The target is a YciI family protein from Bacteroidota. The site in question is an exposed helix, together with the loop leading into it and a neighbouring strand.

Target sequence: MKQYLLLLKGKKELDYSPEQLQKRLEEYRTWVTTIEEHYVADNRLERIGAHISQKNEITTDGPFLEAKEIIAGFIIIKATNLDEAVTISNSSPLLNYFEIYVRPMVPND

The binder is a helical minibinder of 81 residues, which starts as: SEEQLEELEEKIEEVEELMASEGADEFAKEEFEERYGEDSYEKWKKLWKEARERGDEDLLSLAREYFAEAFEEYAEAQAAQ

The two are predicted to dock like this:
């Protein structure tokens, strides 16, 4: 199977009750269980970082970014082809909070 | 990674120190109630305690962002004086 990067983009919502946040996390965990055979890894990313547009042009990349420009995290899955990877990604509850860009990964040398 | 987990623990402890600080704790309570409604701060602290006791680092990491935002605003308010 090939690996696919699921890039999570969008504004991070901070408006949930503790119960809603816990429910969101459990929905995610349940979804990962349903795709267990395809799941490889994930990481959530912090909102503050740096943007380097060219050598020595470094700016803080922070909370004033528009929601669709925020890179919130990534998930790596394995699938037989892009159509399957898209089907898996489309079933994710994360679509309630983010947009998902699905990109085939080039194997490492 | 072990290094990333150690860093997360330090950030979690920083939040807990601020929760124990009377000034920061009261400021955060007011911020939570303004944003999320009455009793929200106590509900969030209950979630934190439960997640801490069971070692749920994913939930703690998510919850930490809510507290960190309020405490960052507290620090800005303190610096503006």
């Amino acid at each position: 199977m090939k690996q696919y990067l699921l890039l999570l983009k969008g504004k991070k919502e901070l408006d949930y009750s503790p119960e809603q946040l816990q429910k969101r996390l459990e929905e995610y965990r349940t979804w990962v269980t349903t795709i267990e055979e395809h799941y490889v890894a994930d990481n959530r990313l912090e909102r503050i970082g740096a943007h380097i547009s060219q050598k020595n042009e470094i700016t803080t990349d922070g909370p004033f970014l528009e929601a669709k420009e925020i890179i919130a995290g990534f998930i790596i899955i394995k699938a037989t082809n892009l159509d399957e990877a898209v089907t898996i990604s489309n079933s994710s509850p994360l679509l309630n909070y983010f947009e998902i860009y699905v990109r085939p990964m080039v194997p490492n040398d | 990674s072990e290094e990333q987990l150690e860093e997360l623990e330090e950030k979690i402890e920083e939040v807990e120190e601020l929760m124990a600080s009377e000034g920061a704790d009261e400021f955060a309570k007011e911020e939570f109630e303004e944003r999320y409604g009455e009793d929200s701060y106590e509900k969030w602290k209950k979630l934190w305690k439960e997640a801490r006791e069971r070692g749920d680092e994913d939930l703690l990491s998510l919850a930490r962002e809510y507290f960190a935002e309020a405490f960052e605003e507290y620090a800005e308010a303190q610096a503006a004086q």

At the outset, binder helix 3 lays K43, W44 and L47 around target P18, while L59 and L62 of helix 4 cover target L21 and L25. Salt bridges surround this nonpolar centre, joining binder D56 and D58 to target R29, binder E65 to target R44, and binder K11 to target E46.

All structures and binding changes here are a computational model's predictions, not measurements. Each candidate is made from, and compared with, the best design so far, which we call the parent sequence.

## Candidate 1: E65R/Y66V

E65R/Y66V is predicted to bind far worse than the starting design. In the parent's helix 4, E65 pairs with target R44, and Y66 grazes target Y16 and L21. The candidate has no reliable bound position, and this result alone cannot separate the charge reversal from the replacement of the ring by valine.

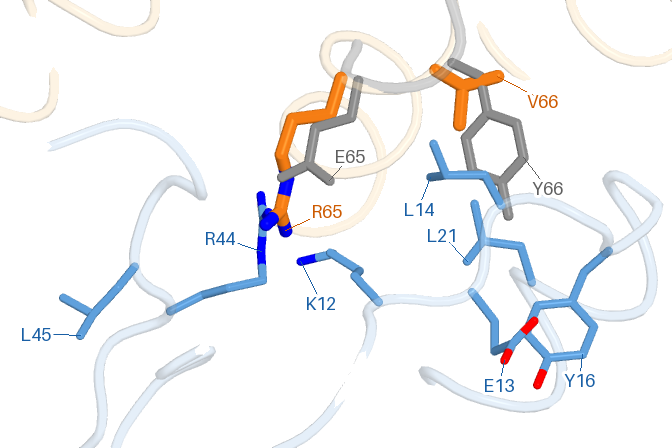
E65R/Y66V laid onto the parent's pose near target Y16, L21 and R44, with old side chains gray, new ones orange and target residues blue. Only one of the repeated predictions is pictured each time, with dashes for its possible hydrogen bonds; the description keeps to bonds found in a majority of the models.

## Candidate 2: R54Y

R54Y comes out far behind in the prediction. Binder R54, on helix 3, only brushes target Q22, yet with tyrosine there the binder cannot be placed with confidence. So light a contact does not explain so large a loss.

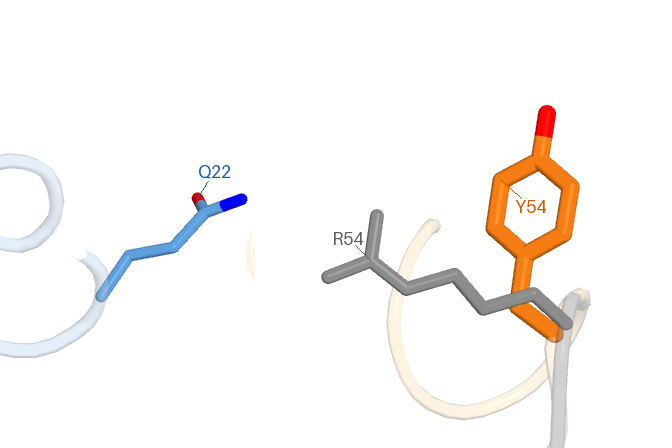
R54Y superimposed on the parent's pose, beside target Q22.

## Candidate 3: D58P/L59Y

The predicted effect of D58P/L59Y is negative. Binder D58 normally rests on target L25 and pairs with R29, while binder L59 fits against target L21, Q22 and L25. No dependable pose emerges. Proline removes the charge and constrains the backbone of helix 4, and tyrosine may crowd the leucine's place, so either could be responsible.

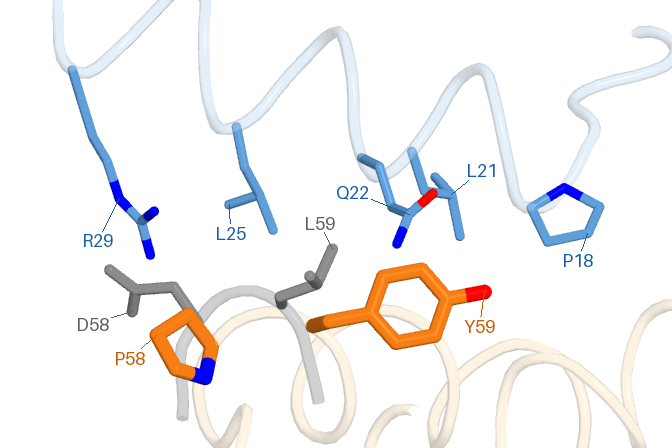
D58P/L59Y with target L21, Q22, L25 and R29.

## Candidate 4: E65R

On its own, E65R comes out about level in the prediction and is not kept. Binder position 65 trades its salt bridge to target R44 for one to target E13, adding a hydrogen bond to the backbone of target L45. Target R44 picks up binder D58 and loses a hydrogen bond from binder S61. These exchanges appear to cancel, which implicates Y66V, alone or in combination, in the first candidate's loss.

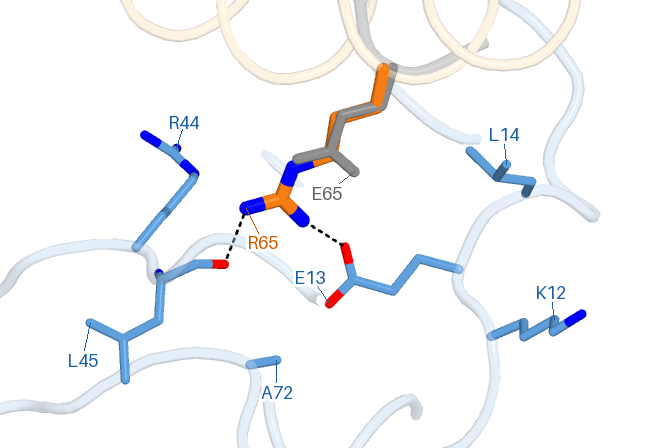
E65R among target E13, R44 and L45.

## Candidate 5: W44S/Y66S

W44S/Y66S is predicted to bind far better and becomes the parent sequence. Binder W44 spreads over target S17, P18 and L21, whereas S44 touches just P18. Binder S66 also meets that proline, replacing tyrosine's glancing contact with target Y16 and L21.

The change reaches helix 2 as well: binder F32 arrives at target P18 and binder Y36 extends onto target Y16 and S17, although binder K43 leaves the proline. Removing the bulky rings probably lets the start of the target helix settle more closely among the binder's helices. Neither serine is tested alone, so the credit belongs to the pair.

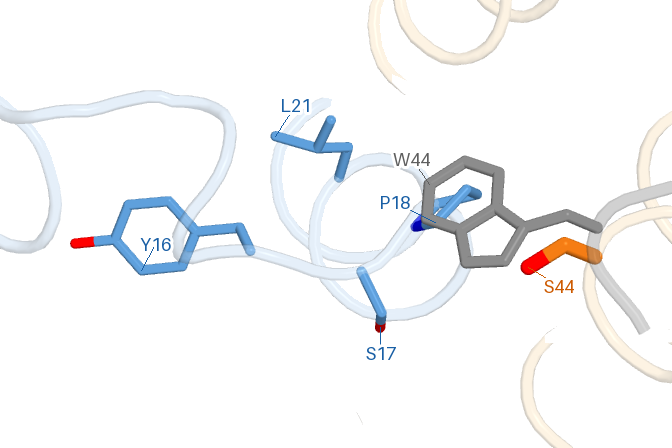
W44S beside target Y16, S17, P18 and L21.

## Candidate 6: F32Y/L62M

With F32Y/L62M, the prediction falls far behind the new parent. Binder Y32 still meets target P18, and binder M62 keeps leucine's partners, target L21, L25 and R44, but binder S66 loses touch with the proline. The added hydroxyl or the longer, more flexible methionine may disturb the fit, though the contacts change little for a loss this large.

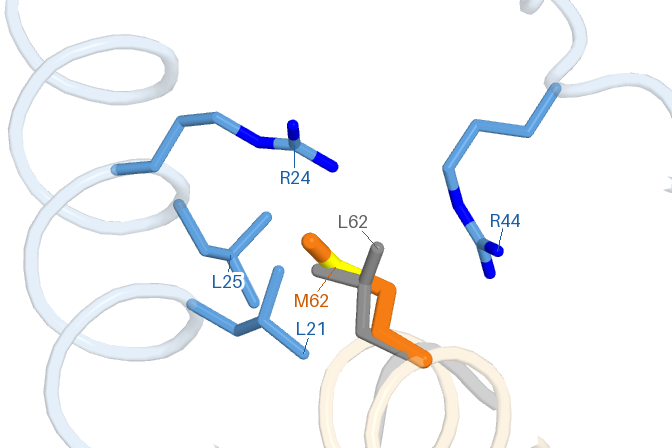
L62M against target L21, R24, L25 and R44.

## Candidate 7: L47I

L47I has a positive predicted effect and is carried forward. On binder helix 3, leucine touches target P18, E19 and Q22, and isoleucine retains only E19 and Q22. Elsewhere, binder Y36 gains a hydrogen bond to target D15, while binder E69 comes close to that same acid, a potentially repulsive pairing. Since the side chain keeps its size and hydrophobicity, the benefit probably comes from shape, with branching nearer the backbone adjusting how the binder sits.

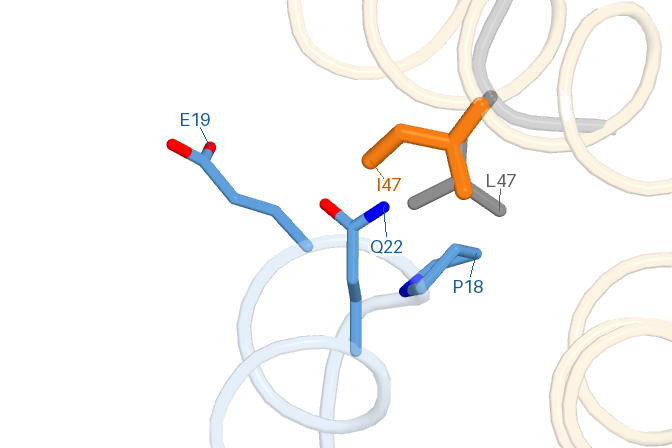
L47I next to target P18, E19 and Q22.

## Candidate 8: D56K/E65D

D56K/E65D is predicted to bind much worse. In the parent, binder D56 and E65 pair with target R29 and R44 respectively, but the candidate's placement is uncertain. Lysine would bring a positive charge toward target R29, and aspartate has less reach than glutamate. The earlier tolerance of E65R makes D56K the likelier cause, without isolating it.

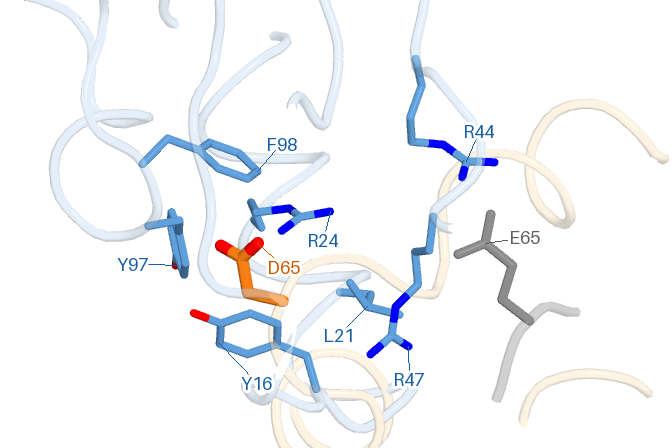
E65D laid onto the parent's pose, with target Y16, R24 and R44.

## Candidate 9: I47A/E57F/L59Y

For I47A/E57F/L59Y, the predicted effect is strongly negative. The parent's I47 lies against target E19 and Q22, its L59 lies against target Q22 and L25, and its E57 has no consistent partner. No convincing complex forms in the model. Trimming one side chain while enlarging another could spoil the match to the target helix, and L59Y also features in candidate 3.

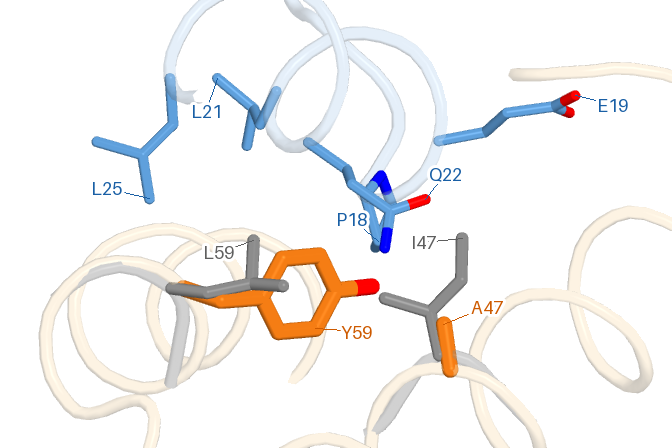
I47A and L59Y overlaid on the parent's pose, along target E19, Q22 and L25.

## Candidate 10: K11Y/R35E

The prediction puts K11Y/R35E far behind. Both substitutions remove a positive partner for a target acid: binder K11 pairs with target E46, and binder R35 with target D15. Glutamate might also repel D15, but without a trustworthy pose this remains an inference from the parent's contacts.

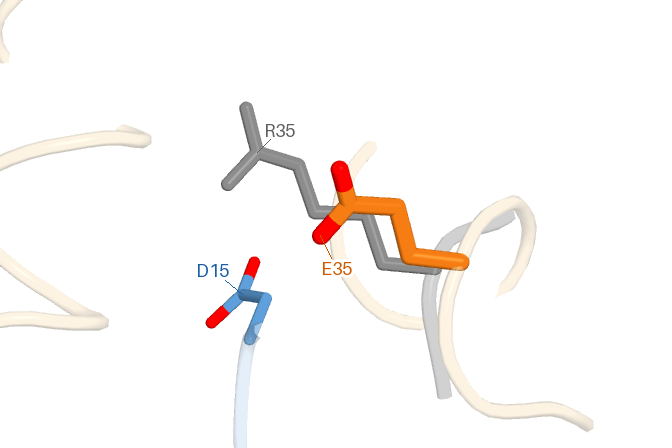
R35E placed on the parent's pose, near target D15.

## Candidate 11: D58Q/F67Y

D58Q/F67Y is predicted to bind far worse, and its bound position is unresolved. Glutamine cannot reproduce the salt bridge from binder D58 to target R29. Tyrosine adds a polar hydroxyl to binder F67, which only skims target P18. Either change could account for the loss.

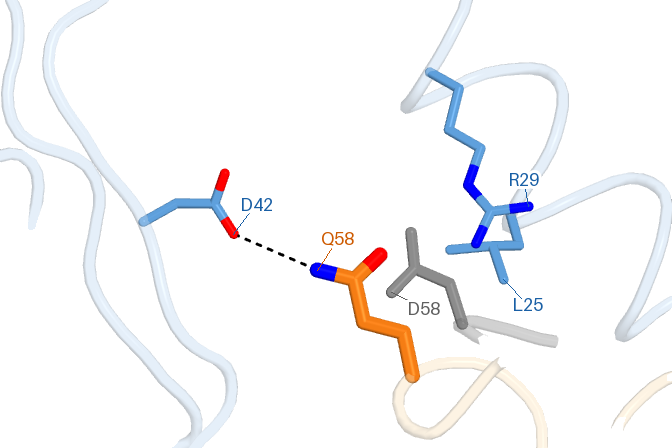
D58Q with target L25, R29 and D42.

## Candidate 12: L59V/L62Y/A63I

L59V/L62Y/A63I has a large negative predicted effect. The shorter binder V59 keeps target L25 but no longer reaches Q22. Binder Y62 still covers target L21, L25 and R44, and binder I63 meets target P18 as alanine does. Binder Y36 gains contact with that proline, while binder E65 loses its bridge to target R44. Redistributing so much bulk along helix 4 may leave a poorer fit even where the partners stay the same.

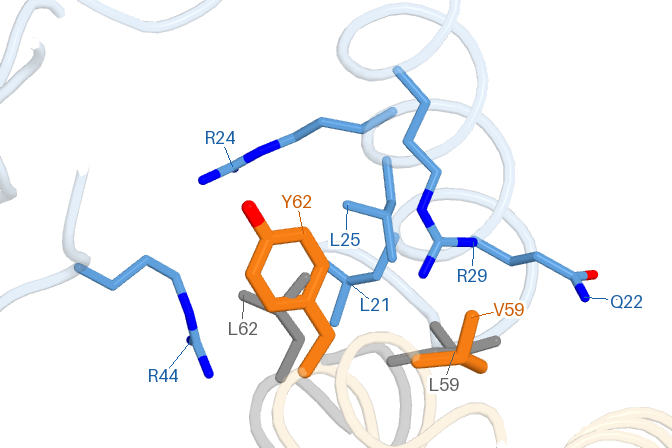
L59V and L62Y facing target L21, Q22, L25 and R44.

## Candidate 13: L59R/S61E

L59R/S61E lands far behind the parent in the prediction, with no well-defined pose. Arginine puts a charge where binder L59 lies on target Q22 and L25. Glutamate might seem a natural partner for target R44, but binder S61 already hydrogen-bonds to it through both backbone and side chain, a geometry that a longer residue may disrupt.

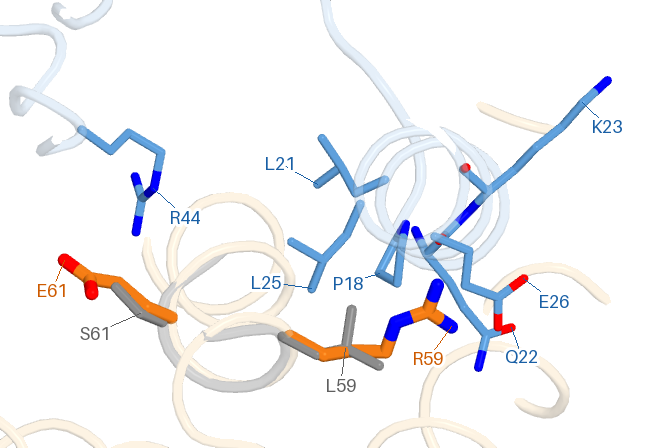
L59R/S61E laid onto the parent's pose, near target Q22, L25 and R44.

## Candidate 14: Y36F

Y36F leaves predicted binding essentially unchanged, and the parent keeps its tyrosine. Binder F36 lies across target D15, Y16 and S17 just as Y36 does, giving up only the hydrogen bond to D15. The ring therefore seems to do the work, perhaps because water can satisfy the aspartate about as well as the hydroxyl can.

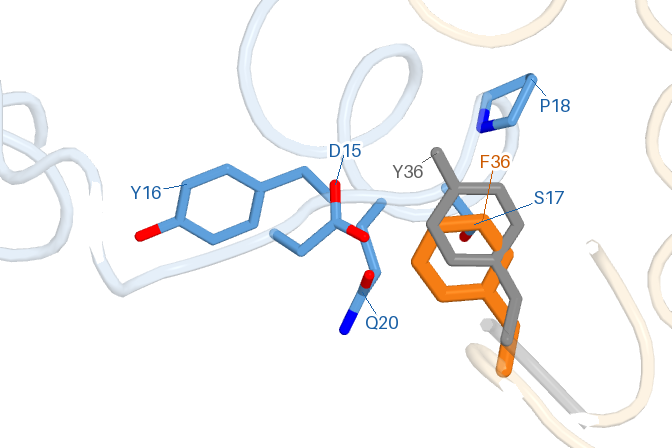
Y36F along target D15, Y16 and S17.

## Candidate 15: F67V

F67V is predicted to bind much worse. At this binder position, both phenylalanine and valine make only fleeting contact with target P18, so the interface offers no direct explanation. The ring may instead support the binder's own helical packing.

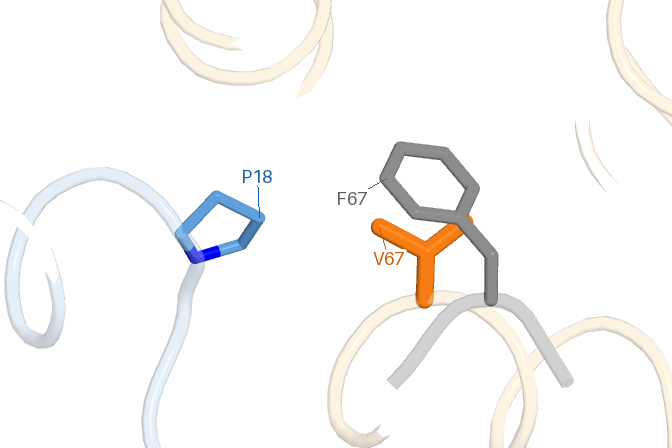
F67V near target P18.

## Candidate 16: E31K/D58E/A63V

E31K/D58E/A63V comes out ahead in the prediction, and all three substitutions enter the parent sequence. Binder E58 preserves the contact with target L25 and the bridge to R29, despite approaching the like-charged target D42. Binder V63 offers target P18 more nonpolar surface than alanine, and binder Y36 and I47 now touch that proline too. Binder position 31 has no lasting target contact before or after, and binder R35 loses its bridge to target D15.

A snugger enclosure of the proline is a plausible reason for the gain, but no single substitution can be credited.

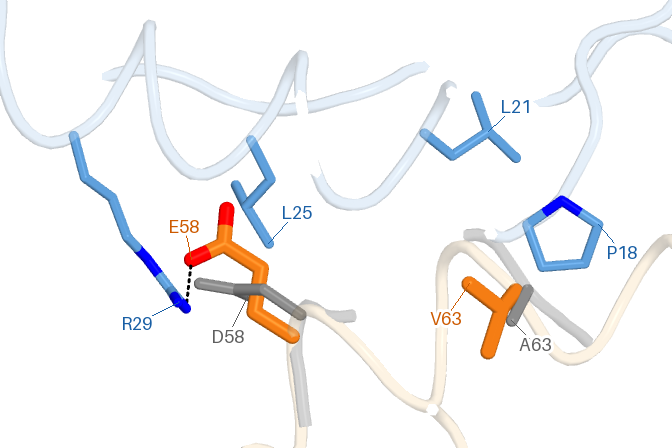
D58E and A63V with target P18, L21, L25 and R29.

## Candidate 17: L62I/V63A

The predicted effect of L62I/V63A is negative. Binder I62 retains target L21, L25 and R44, and binder A63 still touches target P18, but binder Y36 and I47 both withdraw from the proline. Those contacts arrive and leave with valine, which suggests it helps organize them, although L62I may share the blame.

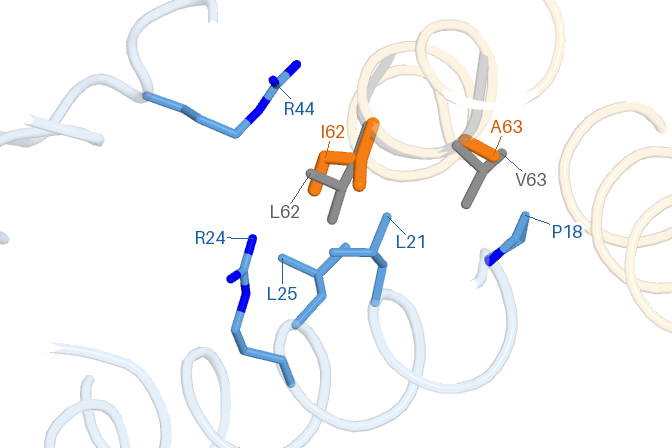
L62I/V63A against target P18, L21, L25 and R44.

## Candidate 18: E65L/F67Y

E65L/F67Y comes out far behind in the prediction. By now binder E65 has no stable target partner, and leucine finds none. Binder Y67 presses more fully on target P18, and salt bridges appear from binder R35 to target D15 and from binder K43 to target E19. These added contacts do not explain the loss, but F67Y also appears in candidate 11, so the hydroxyl may be poorly accommodated.

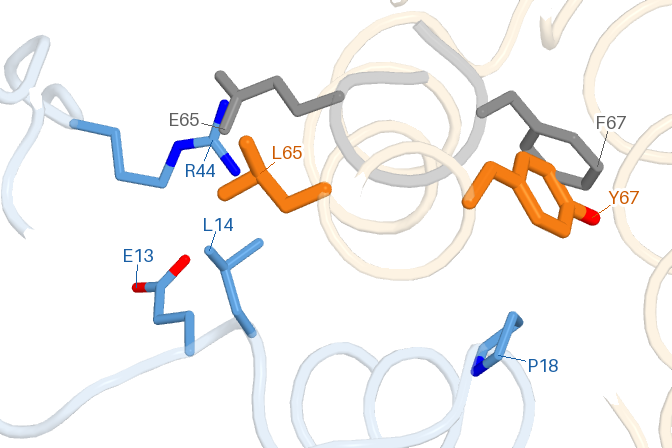
E65L/F67Y with target E13, L14, P18 and R44.

## Candidate 19: F32R/E58Q/L62V

F32R/E58Q/L62V is predicted to bind far worse. Binder R32 only grazes target S17 and P18, where phenylalanine sits against the proline. Binder Q58 reduces the salt bridge with target R29 to a hydrogen bond, and binder V62 falls short of target L25. Binder Y36 also loses target Y16 and P18. A new hydrogen bond from binder S66 to the target Y16 backbone, and closer contact between binder F67 and the proline, apparently cannot compensate.

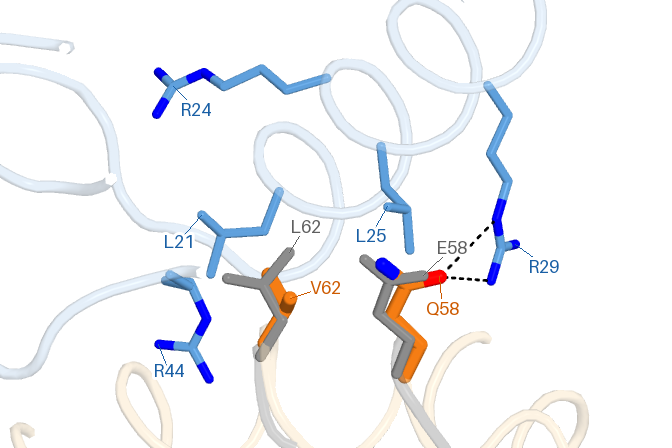
E58Q and L62V beside target L21, L25, R29 and R44.

## The resulting design

The best design overall is candidate 16, which carries E31K/W44S/L47I/D58E/A63V/Y66S and is predicted to bind far better than the start, with a confidently modelled interface.

Final sequence: SEEQLEELEEKIEEVEELMASEGADEFAKEKFEERYGEDSYEKSKKIWKEARERGDEELLSLVRESFAEAFEEYAEAQAAQ

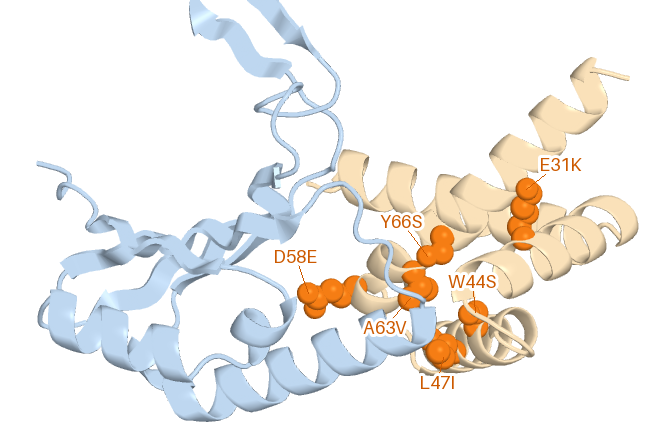
The final complex, with the target pale blue, the binder pale orange and side chains that differ from the start as orange spheres.

## What this target wants

The predictions favor a close-fitting cradle for target P18, built from binder F32, Y36, S44, I47, V63 and S66. That means small serines at 44 and 66, taken together, and branched nonpolar side chains at 47 and 63. An aromatic ring at binder position 36 covers the target loop from D15 to S17, with or without its hydroxyl.

Along target L21, Q22 and L25, the predictions favor leucine at binder positions 59 and 62. Every candidate replacing either falls behind, though always alongside other substitutions. At the rim, they favor acids at binder 56 and 58 for target R29, and a small hydrogen-bonding serine at binder 61 for target R44. The salt bridge from binder E65 appears dispensable.

The changes to avoid, on these predictions, are removing the negative charge facing target R29, putting bulkier or charged residues in place of the binder's interface leucines, and making binder F32 more polar. Binder R54 and F67 are also best left alone: they scarcely touch the target, yet a single substitution at either brings a large predicted loss.